# Side-chain replacements in a nanobody against a rhodanese-like protein

The starting design is a nanobody that sits with its CDR1 and CDR3 loops against a helical patch of the target, a rhodanese-like domain-containing protein from Bacillota. Nothing here has been measured: all structures and effects on binding are computed.

Target: MNYEVTIEQVLQLSNAIIIDIRSKYKYSLGHIPGAKHVLVDDLLDEPAEHLNYNDTYYLYCEYGAISNRVATTLSRLGYHTYSVKDGYYAYLEHESMI

Starting nanobody: QVQLVETGGGLVQAGGSLRLSCAASGRTIRHYSIAWFRQAPGTEREFVALITYRGSTDYADSVKGRFVISRDNDKNMAYLQMNSLKSEDTAIYYCGAILLSDSDDSYLPEGYDYWGQGTQVTVSS

Here is the predicted structure of the unmutated complex.
Amino acid sequence: MNYEVTIEQVLQLSNAIIIDIRSKYKYSLGHIPGAKHVLVDDLLDEPAEHLNYNDTYYLYCEYGAISNRVATTLSRLGYHTYSVKDGYYAYLEHESMI
Amino acid sequence: QVQLVETGGGLVQAGGSLRLSCAASGRTIRHYSIAWFRQAPGTEREFVALITYRGSTDYADSVKGRFVISRDNDKNMAYLQMNSLKSEDTAIYYCGAILLSDSDDSYLPEGYDYWGQGTQVTVSS
Repeated sequence: MNYEVTIEQVLQLSNAIIIDIRSKYKYSLGHIPGAKHVLVDDLLDEPAEHLNYNDTYYLYCEYGAISNRVATTLSRLGYHTYSVKDGYYAYLEHESMI
Repeated sequence: QVQLVETGGGLVQAGGSLRLSCAASGRTIRHYSIAWFRQAPGTEREFVALITYRGSTDYADSVKGRFVISRDNDKNMAYLQMNSLKSEDTAIYYCGAILLSDSDDSYLPEGYDYWGQGTQVTVSS
């Protein structure tokens, strides 16, 4: 099972729950609109404090590799987590085309 | 956001031992796999040893049986004990960290998220 989605797929969803797992500094410089910031260590240490089994979450990092590993790990624990392919870079590319 | 600093390098005679330390700061390493790579002049960074975030270890054939990698997550440290050192072990040793990796990416330098500055190990004959 591939736990990836494209930025286009995420942006077409109403009420998508998006989590930015980059640094707080990068989040403050710019993030996907509506994204929450969650420290990756907190998410991995205590996923039940941040995630519900009944909700679907879209995680992103800068370029997609870290979020792919995190989304896969959390999915193996029973959460509904996906990684945004190519991360924040993909969002910036998408915005530059419109 | 993980900073790594290597220490413990130096000059040692062949047959001797050194212990390298990789000190992490900024974030805990408990979810990171840690590896040591080395680079001699005129060569590419080569894999030496890996300890995964789950505690499994692996070694390059050239060091197996002589080197021991370990970690102490409470102290945010990883270590490389190097025994029976040979002149061909002379290199700059780097520790690297990669989040959650349990794949072939952990054996390739370009797979790593963070690197230390390196520490020189020189083995004299």

Numbering is sequential along each chain rather than by an antibody scheme. Target residues are labelled as such, and all others are the nanobody's.

In CDR1, R27 and R30 form salt bridges with target D41 and D45 respectively, while H31 lies against target L44 and hydrogen-bonds to target D45. In CDR3, I98, the L99 backbone, L100 and D113 gather around target R69. Each mutant is built on and compared with the reference, the best design so far.

## Mutant 1: L100I + D102E

L100 nestles against target L44, R69 and V70, while D102 has no stable contact. The mutant ranks worse.

No reliable pose emerges. Isoleucine branches closer to the backbone than leucine and may fit this spot less well, though D102E could contribute.

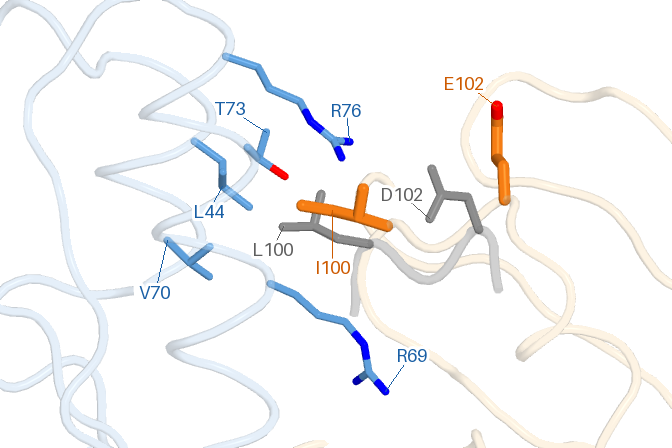
L100I + D102E near target L44, R69, V70, T73 and R76, with old side chains gray, new ones orange and target residues blue. Here and below, any dashes link polar atoms that lie close in one sampled model; the text counts only contacts that most of the models share.

## Mutant 2: H31V + Y32N

H31 touches target L44 and D45, and its neighbour Y32 makes no consistent contact. This pair comes out behind in the prediction.

The binding mode becomes uncertain. Valine cannot supply histidine's hydrogen bond to target D45, which is one plausible cause.

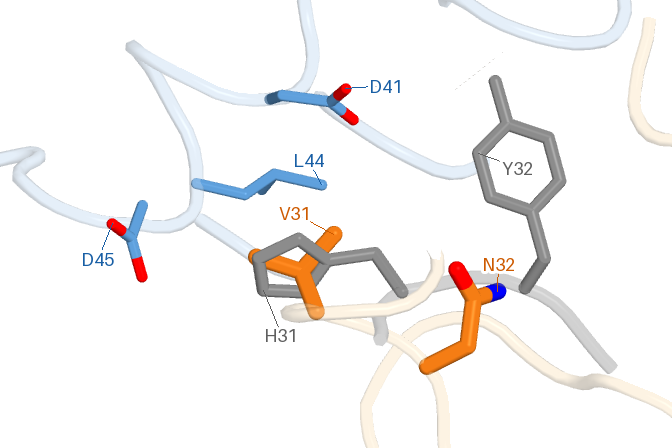
H31V + Y32N with target D41, L44 and D45.

## Mutant 3: I98D + S101Y

I98 rests against target R69, which S101 only grazes. The result is a poorer predicted binder.

The nanobody cannot be placed with confidence. Aspartate might seem a natural partner for arginine, but it removes a hydrophobic contact, and the tyrosine may add unwelcome bulk.

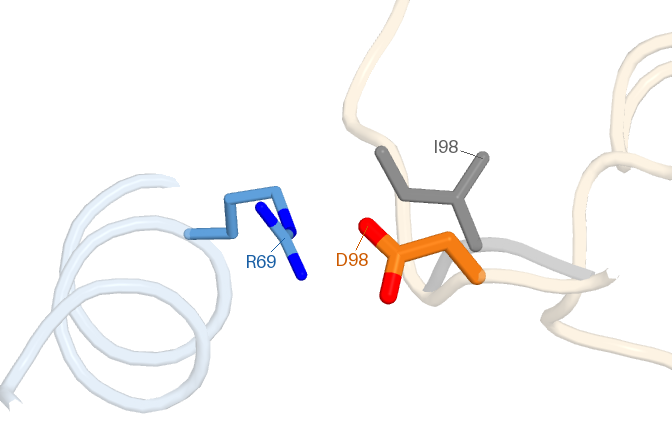
I98D beside target R69, overlaid on the earlier design's pose.

## Mutant 4: I98R + L100F

Both old side chains contact target R69, and L100 also reaches target L44 and V70. The predicted effect is negative.

There is no dependable pose to inspect. R98 could be repelled by target R69, and phenylalanine may be too large for leucine's spot.

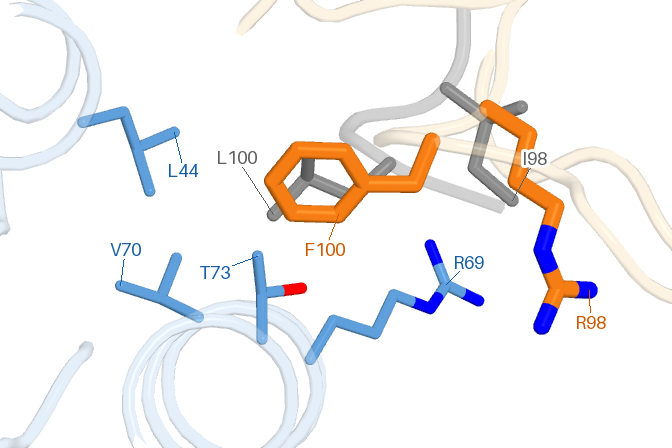
I98R + L100F with target L44, R69, V70 and T73.

## Mutant 5: L100Y + D113W

Alongside the central L100, this changes D113, which leans on target I66 and forms a salt bridge with target R69. It ranks below the reference.

The placement is again uncertain. Tryptophan cannot keep the salt bridge, and two large rings may crowd the site.

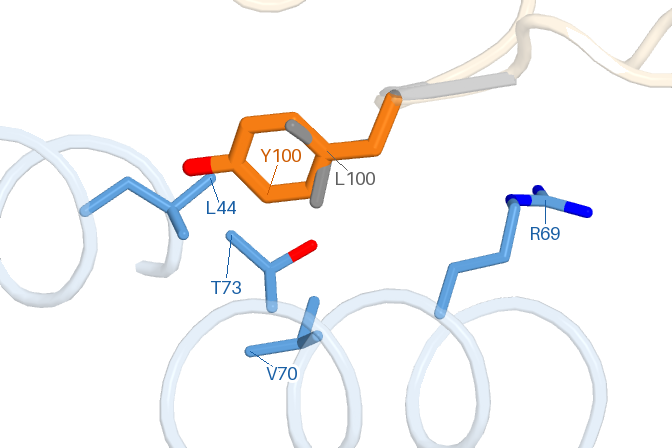
L100Y among target L44, R69, V70 and T73, overlaid on the earlier design's pose.

## Mutant 6: Y32I + L100I

Y32 has no regular partner on the target, whereas L100 sits on target L44, R69 and V70. The prediction puts the mutant behind.

No convincing pose is found. With L100I now losing in different pairings, side-chain shape seems to matter here as well as hydrophobicity.

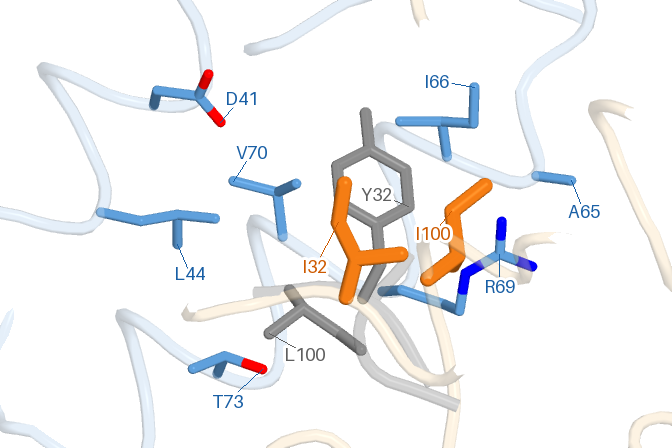
Y32I + L100I near target D41, L44, I66, R69 and V70, overlaid on the earlier design's pose.

## Mutant 7: Y32D + S101G

Y32 lacks a lasting contact, and S101 just brushes target R69. The mutant ranks better and becomes the reference, so both replacements carry forward.

D32 and G101 touch the target no more than their predecessors did. Elsewhere, H31 gains packing and a hydrogen bond with target D41, while D113 loses contact with target I66. The loops may have settled differently, but neither replacement can be credited alone.

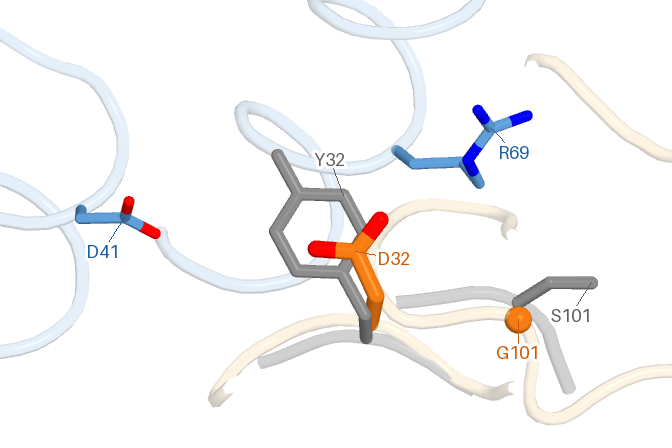
Y32D + S101G with target D41 and R69.

## Mutant 8: L99I + G111N

L99 hydrogen-bonds to target R69 through its backbone, and G111 makes no steady contact. This is a far better predicted binder, and it takes over as the reference.

I99 keeps the backbone bond and now packs against target I66, while N111 lightly touches target R69. D113 regains target I66, and H31 gives up its hydrogen bond to target D41. Closer hydrophobic packing around target I66 is a likely explanation, although N111 may share the credit.

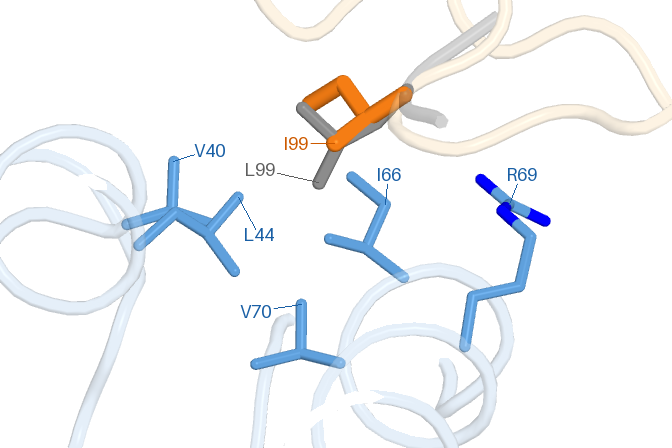
L99I with target V40, L44, I66, R69 and V70.

## Mutant 9: R30K + L100N

R30 pairs with target D45, and in this reference L100 contacts target T73 as well as target L44, R69 and V70. The mutant ranks far worse.

Its pose is unreliable. Lysine preserves the positive charge, so suspicion falls mainly on putting a polar amide against a largely nonpolar surface.

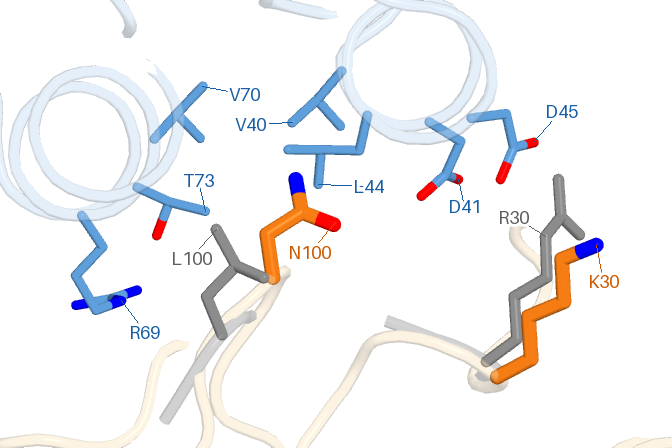
R30K + L100N near target D41, L44, D45, R69 and V70, overlaid on the earlier design's pose.

## Mutant 10: L100N + S103G

The same well-packed leucine is replaced, now together with S103, which has no stable contact. The predicted effect is strongly negative.

Again no pose is trustworthy. Losing leucine's hydrophobic packing is the simplest explanation.

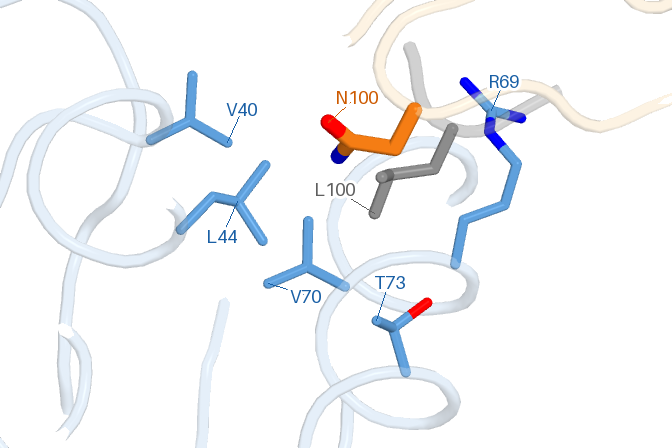
L100N among target V40, L44, R69, V70 and T73, overlaid on the earlier design's pose.

## Mutant 11: L100N + D104E

Here the change to the central leucine accompanies one at D104, which has no consistent target partner. The mutant comes out far behind in the prediction.

The pose remains undetermined. A large loss whichever partner it has points to L100N as the common cause.

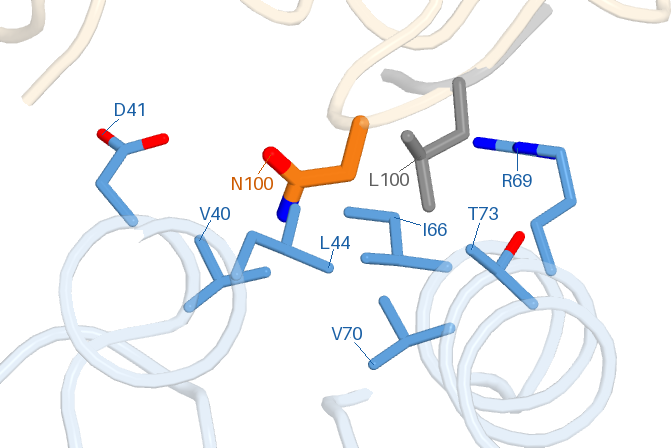
L100N near target L44, I66, R69, V70 and T73, overlaid on the earlier design's pose.

## Mutant 12: T28A + R30W

T28 skims target D41, and R30 makes its salt bridge with target D45. Replacing them gives a much poorer predicted binder.

No clear binding mode survives. Trading a positive charge for a bulky neutral ring probably suits this acidic edge badly, though T28A may also cost something.

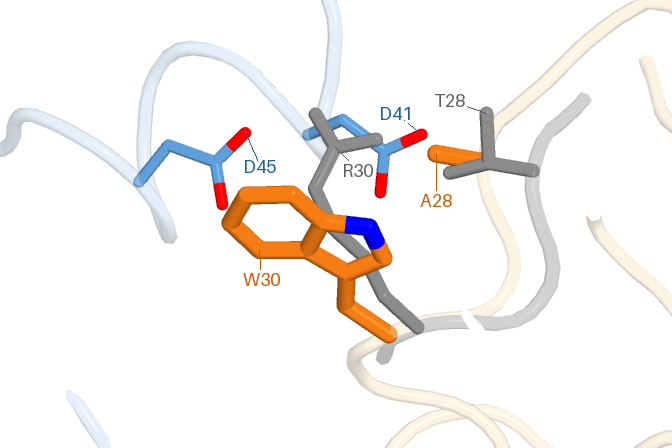
T28A + R30W with target D41 and D45.

## Mutant 13: L100V + N111Y

L100 packs against target L44, R69, V70 and T73, while N111 only brushes target R69. This combination ranks worse.

V100 merely grazes target L44, R69 and T73 and no longer reaches target V70. Y111 touches target R69 as lightly as asparagine did. Valine is hydrophobic but apparently too short to fill the spot.

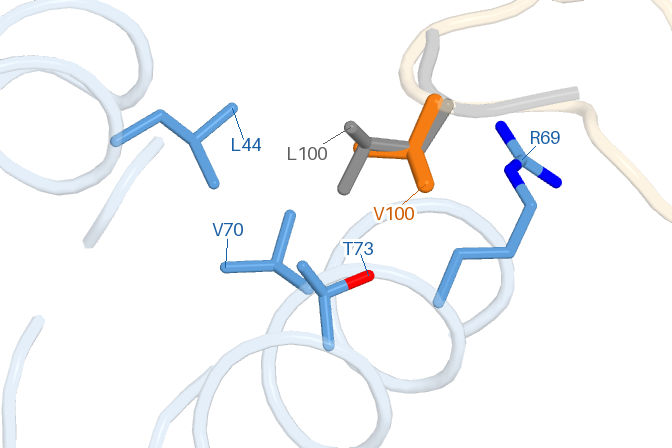
L100V with target L44, R69, V70 and T73.

## Mutant 14: H31M + D113N

H31 lies against target D41 and L44 and hydrogen-bonds to target D45. D113 contacts target I66 and pairs with target R69. The prediction places the mutant far behind.

It has no reliable pose. Methionine lacks histidine's hydrogen-bond donor and asparagine lacks aspartate's charge, so either loss could be responsible.

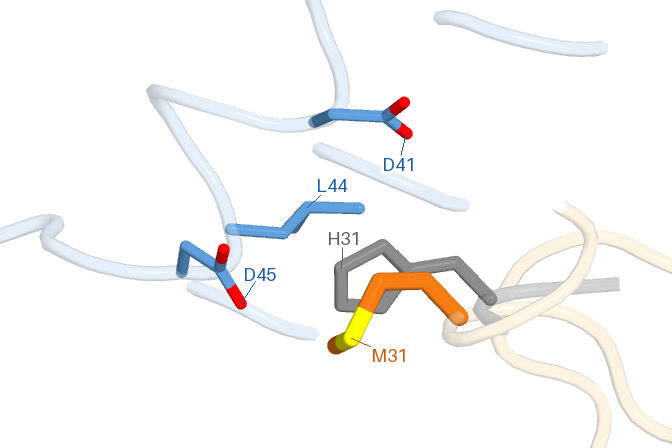
H31M with target D41, L44 and D45.

## Mutant 15: R27E + I99L

R27 forms a salt bridge with target D41, and I99 packs on target I66 while its backbone bonds to target R69. The effect on predicted binding is sharply negative.

The placement becomes uncertain. Glutamate probably repels target D41, and returning to leucine may forfeit the packing on target I66.

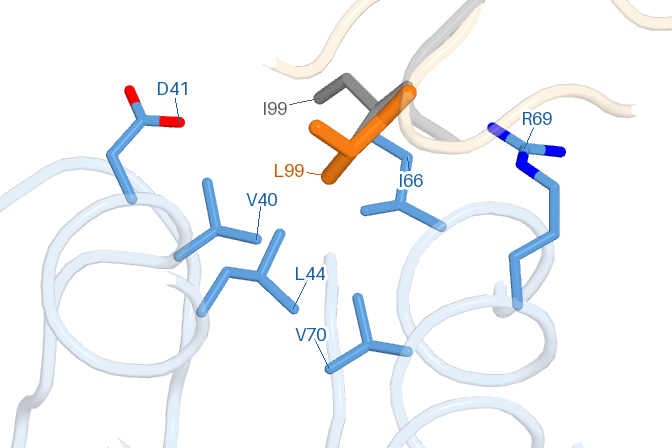
I99L near target V40, L44, I66, R69 and V70, overlaid on the earlier design's pose.

## Mutant 16: S103G + D104E

Neither CDR3 residue makes a steady contact with the target. The pair comes out ahead in the prediction and is kept in the new reference.

G103 and E104 also stay clear, so contacts do not explain the gain. The result does strengthen the inference that L100N caused the losses in mutants 10 and 11.

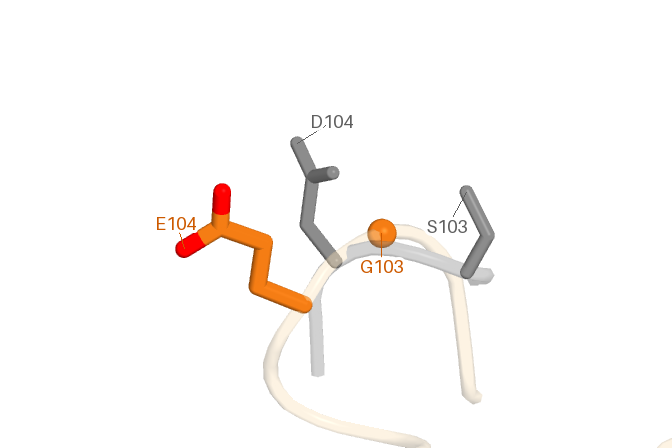
S103G + D104E, with no target residue close enough to draw.

## Mutant 17: T28D + D113G

T28 now packs against target D41, and D113 holds target I66 and R69. The mutant ranks far worse.

D28 only grazes target D41, and G113 has no stable contact. D105 picks up a salt bridge with target R69, while L100 loses target T73. The substitute bridge apparently cannot make up for the lost contacts and for placing one aspartate beside another.

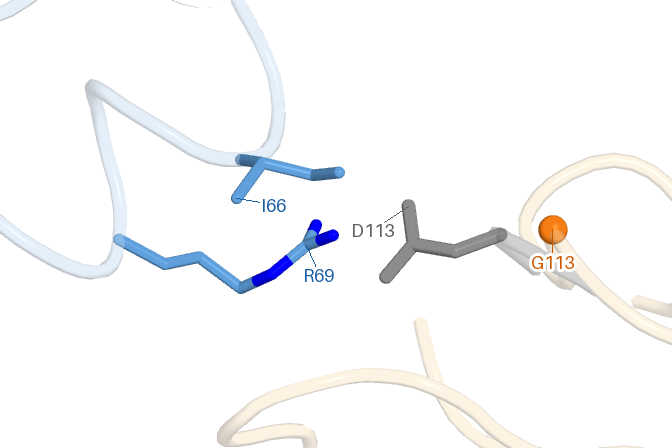
D113G with target I66 and R69.

## The final design and what the target wants

The best design overall is mutant 16, which carries Y32D + L99I + S101G + S103G + D104E + G111N and ranks far better than the start.

Final nanobody: QVQLVETGGGLVQAGGSLRLSCAASGRTIRHDSIAWFRQAPGTEREFVALITYRGSTDYADSVKGRFVISRDNDKNMAYLQMNSLKSEDTAIYYCGAIILGDGEDSYLPENYDYWGQGTQVTVSS

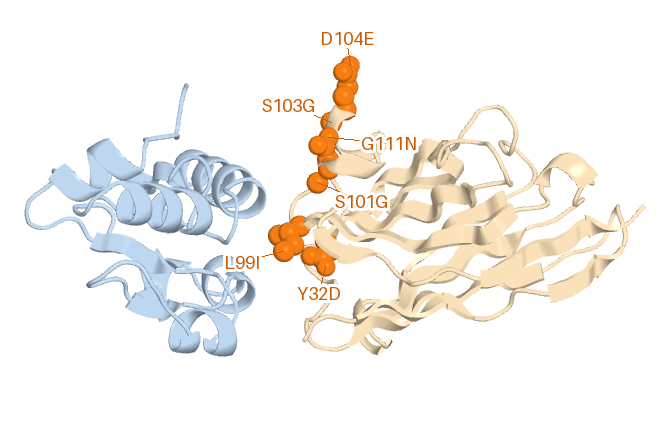
The final complex, with the target pale blue, the nanobody pale orange and side chains that differ from the start as orange spheres.

Its interface is predicted with confidence. Since every replacement came in a pair, the preferences at individual positions are inferences.

At the centre, the predictions favor leucine at 100, packed against target L44, R69, V70 and T73. Every mutant with a shorter, differently branched, aromatic or polar residue there ranks lower. They also favor isoleucine at 99, which reaches target V40 and I66 while its backbone bonds to target R69. Target R69 itself appears best served by hydrophobic I98 and negatively charged D113.

Along the acidic edge, the predictions favor R27 and T28 against target D41, with H31 covering target D41 and L44 and hydrogen-bonding to target D45. R30 is also worth keeping, as both mutants that replace it rank far lower, although its salt bridge is not among the final contacts.

The changes to avoid, by these predictions, are acids at 27 or 28, a charge at 98, loss of the hydrogen-bond donor at 31 or the charge at 113, and reshaping L100. The remaining kept replacements, at 32, 101, 103, 104 and 111, touch the target little or not at all, so the loop positions around the core seem to offer the most room for variation.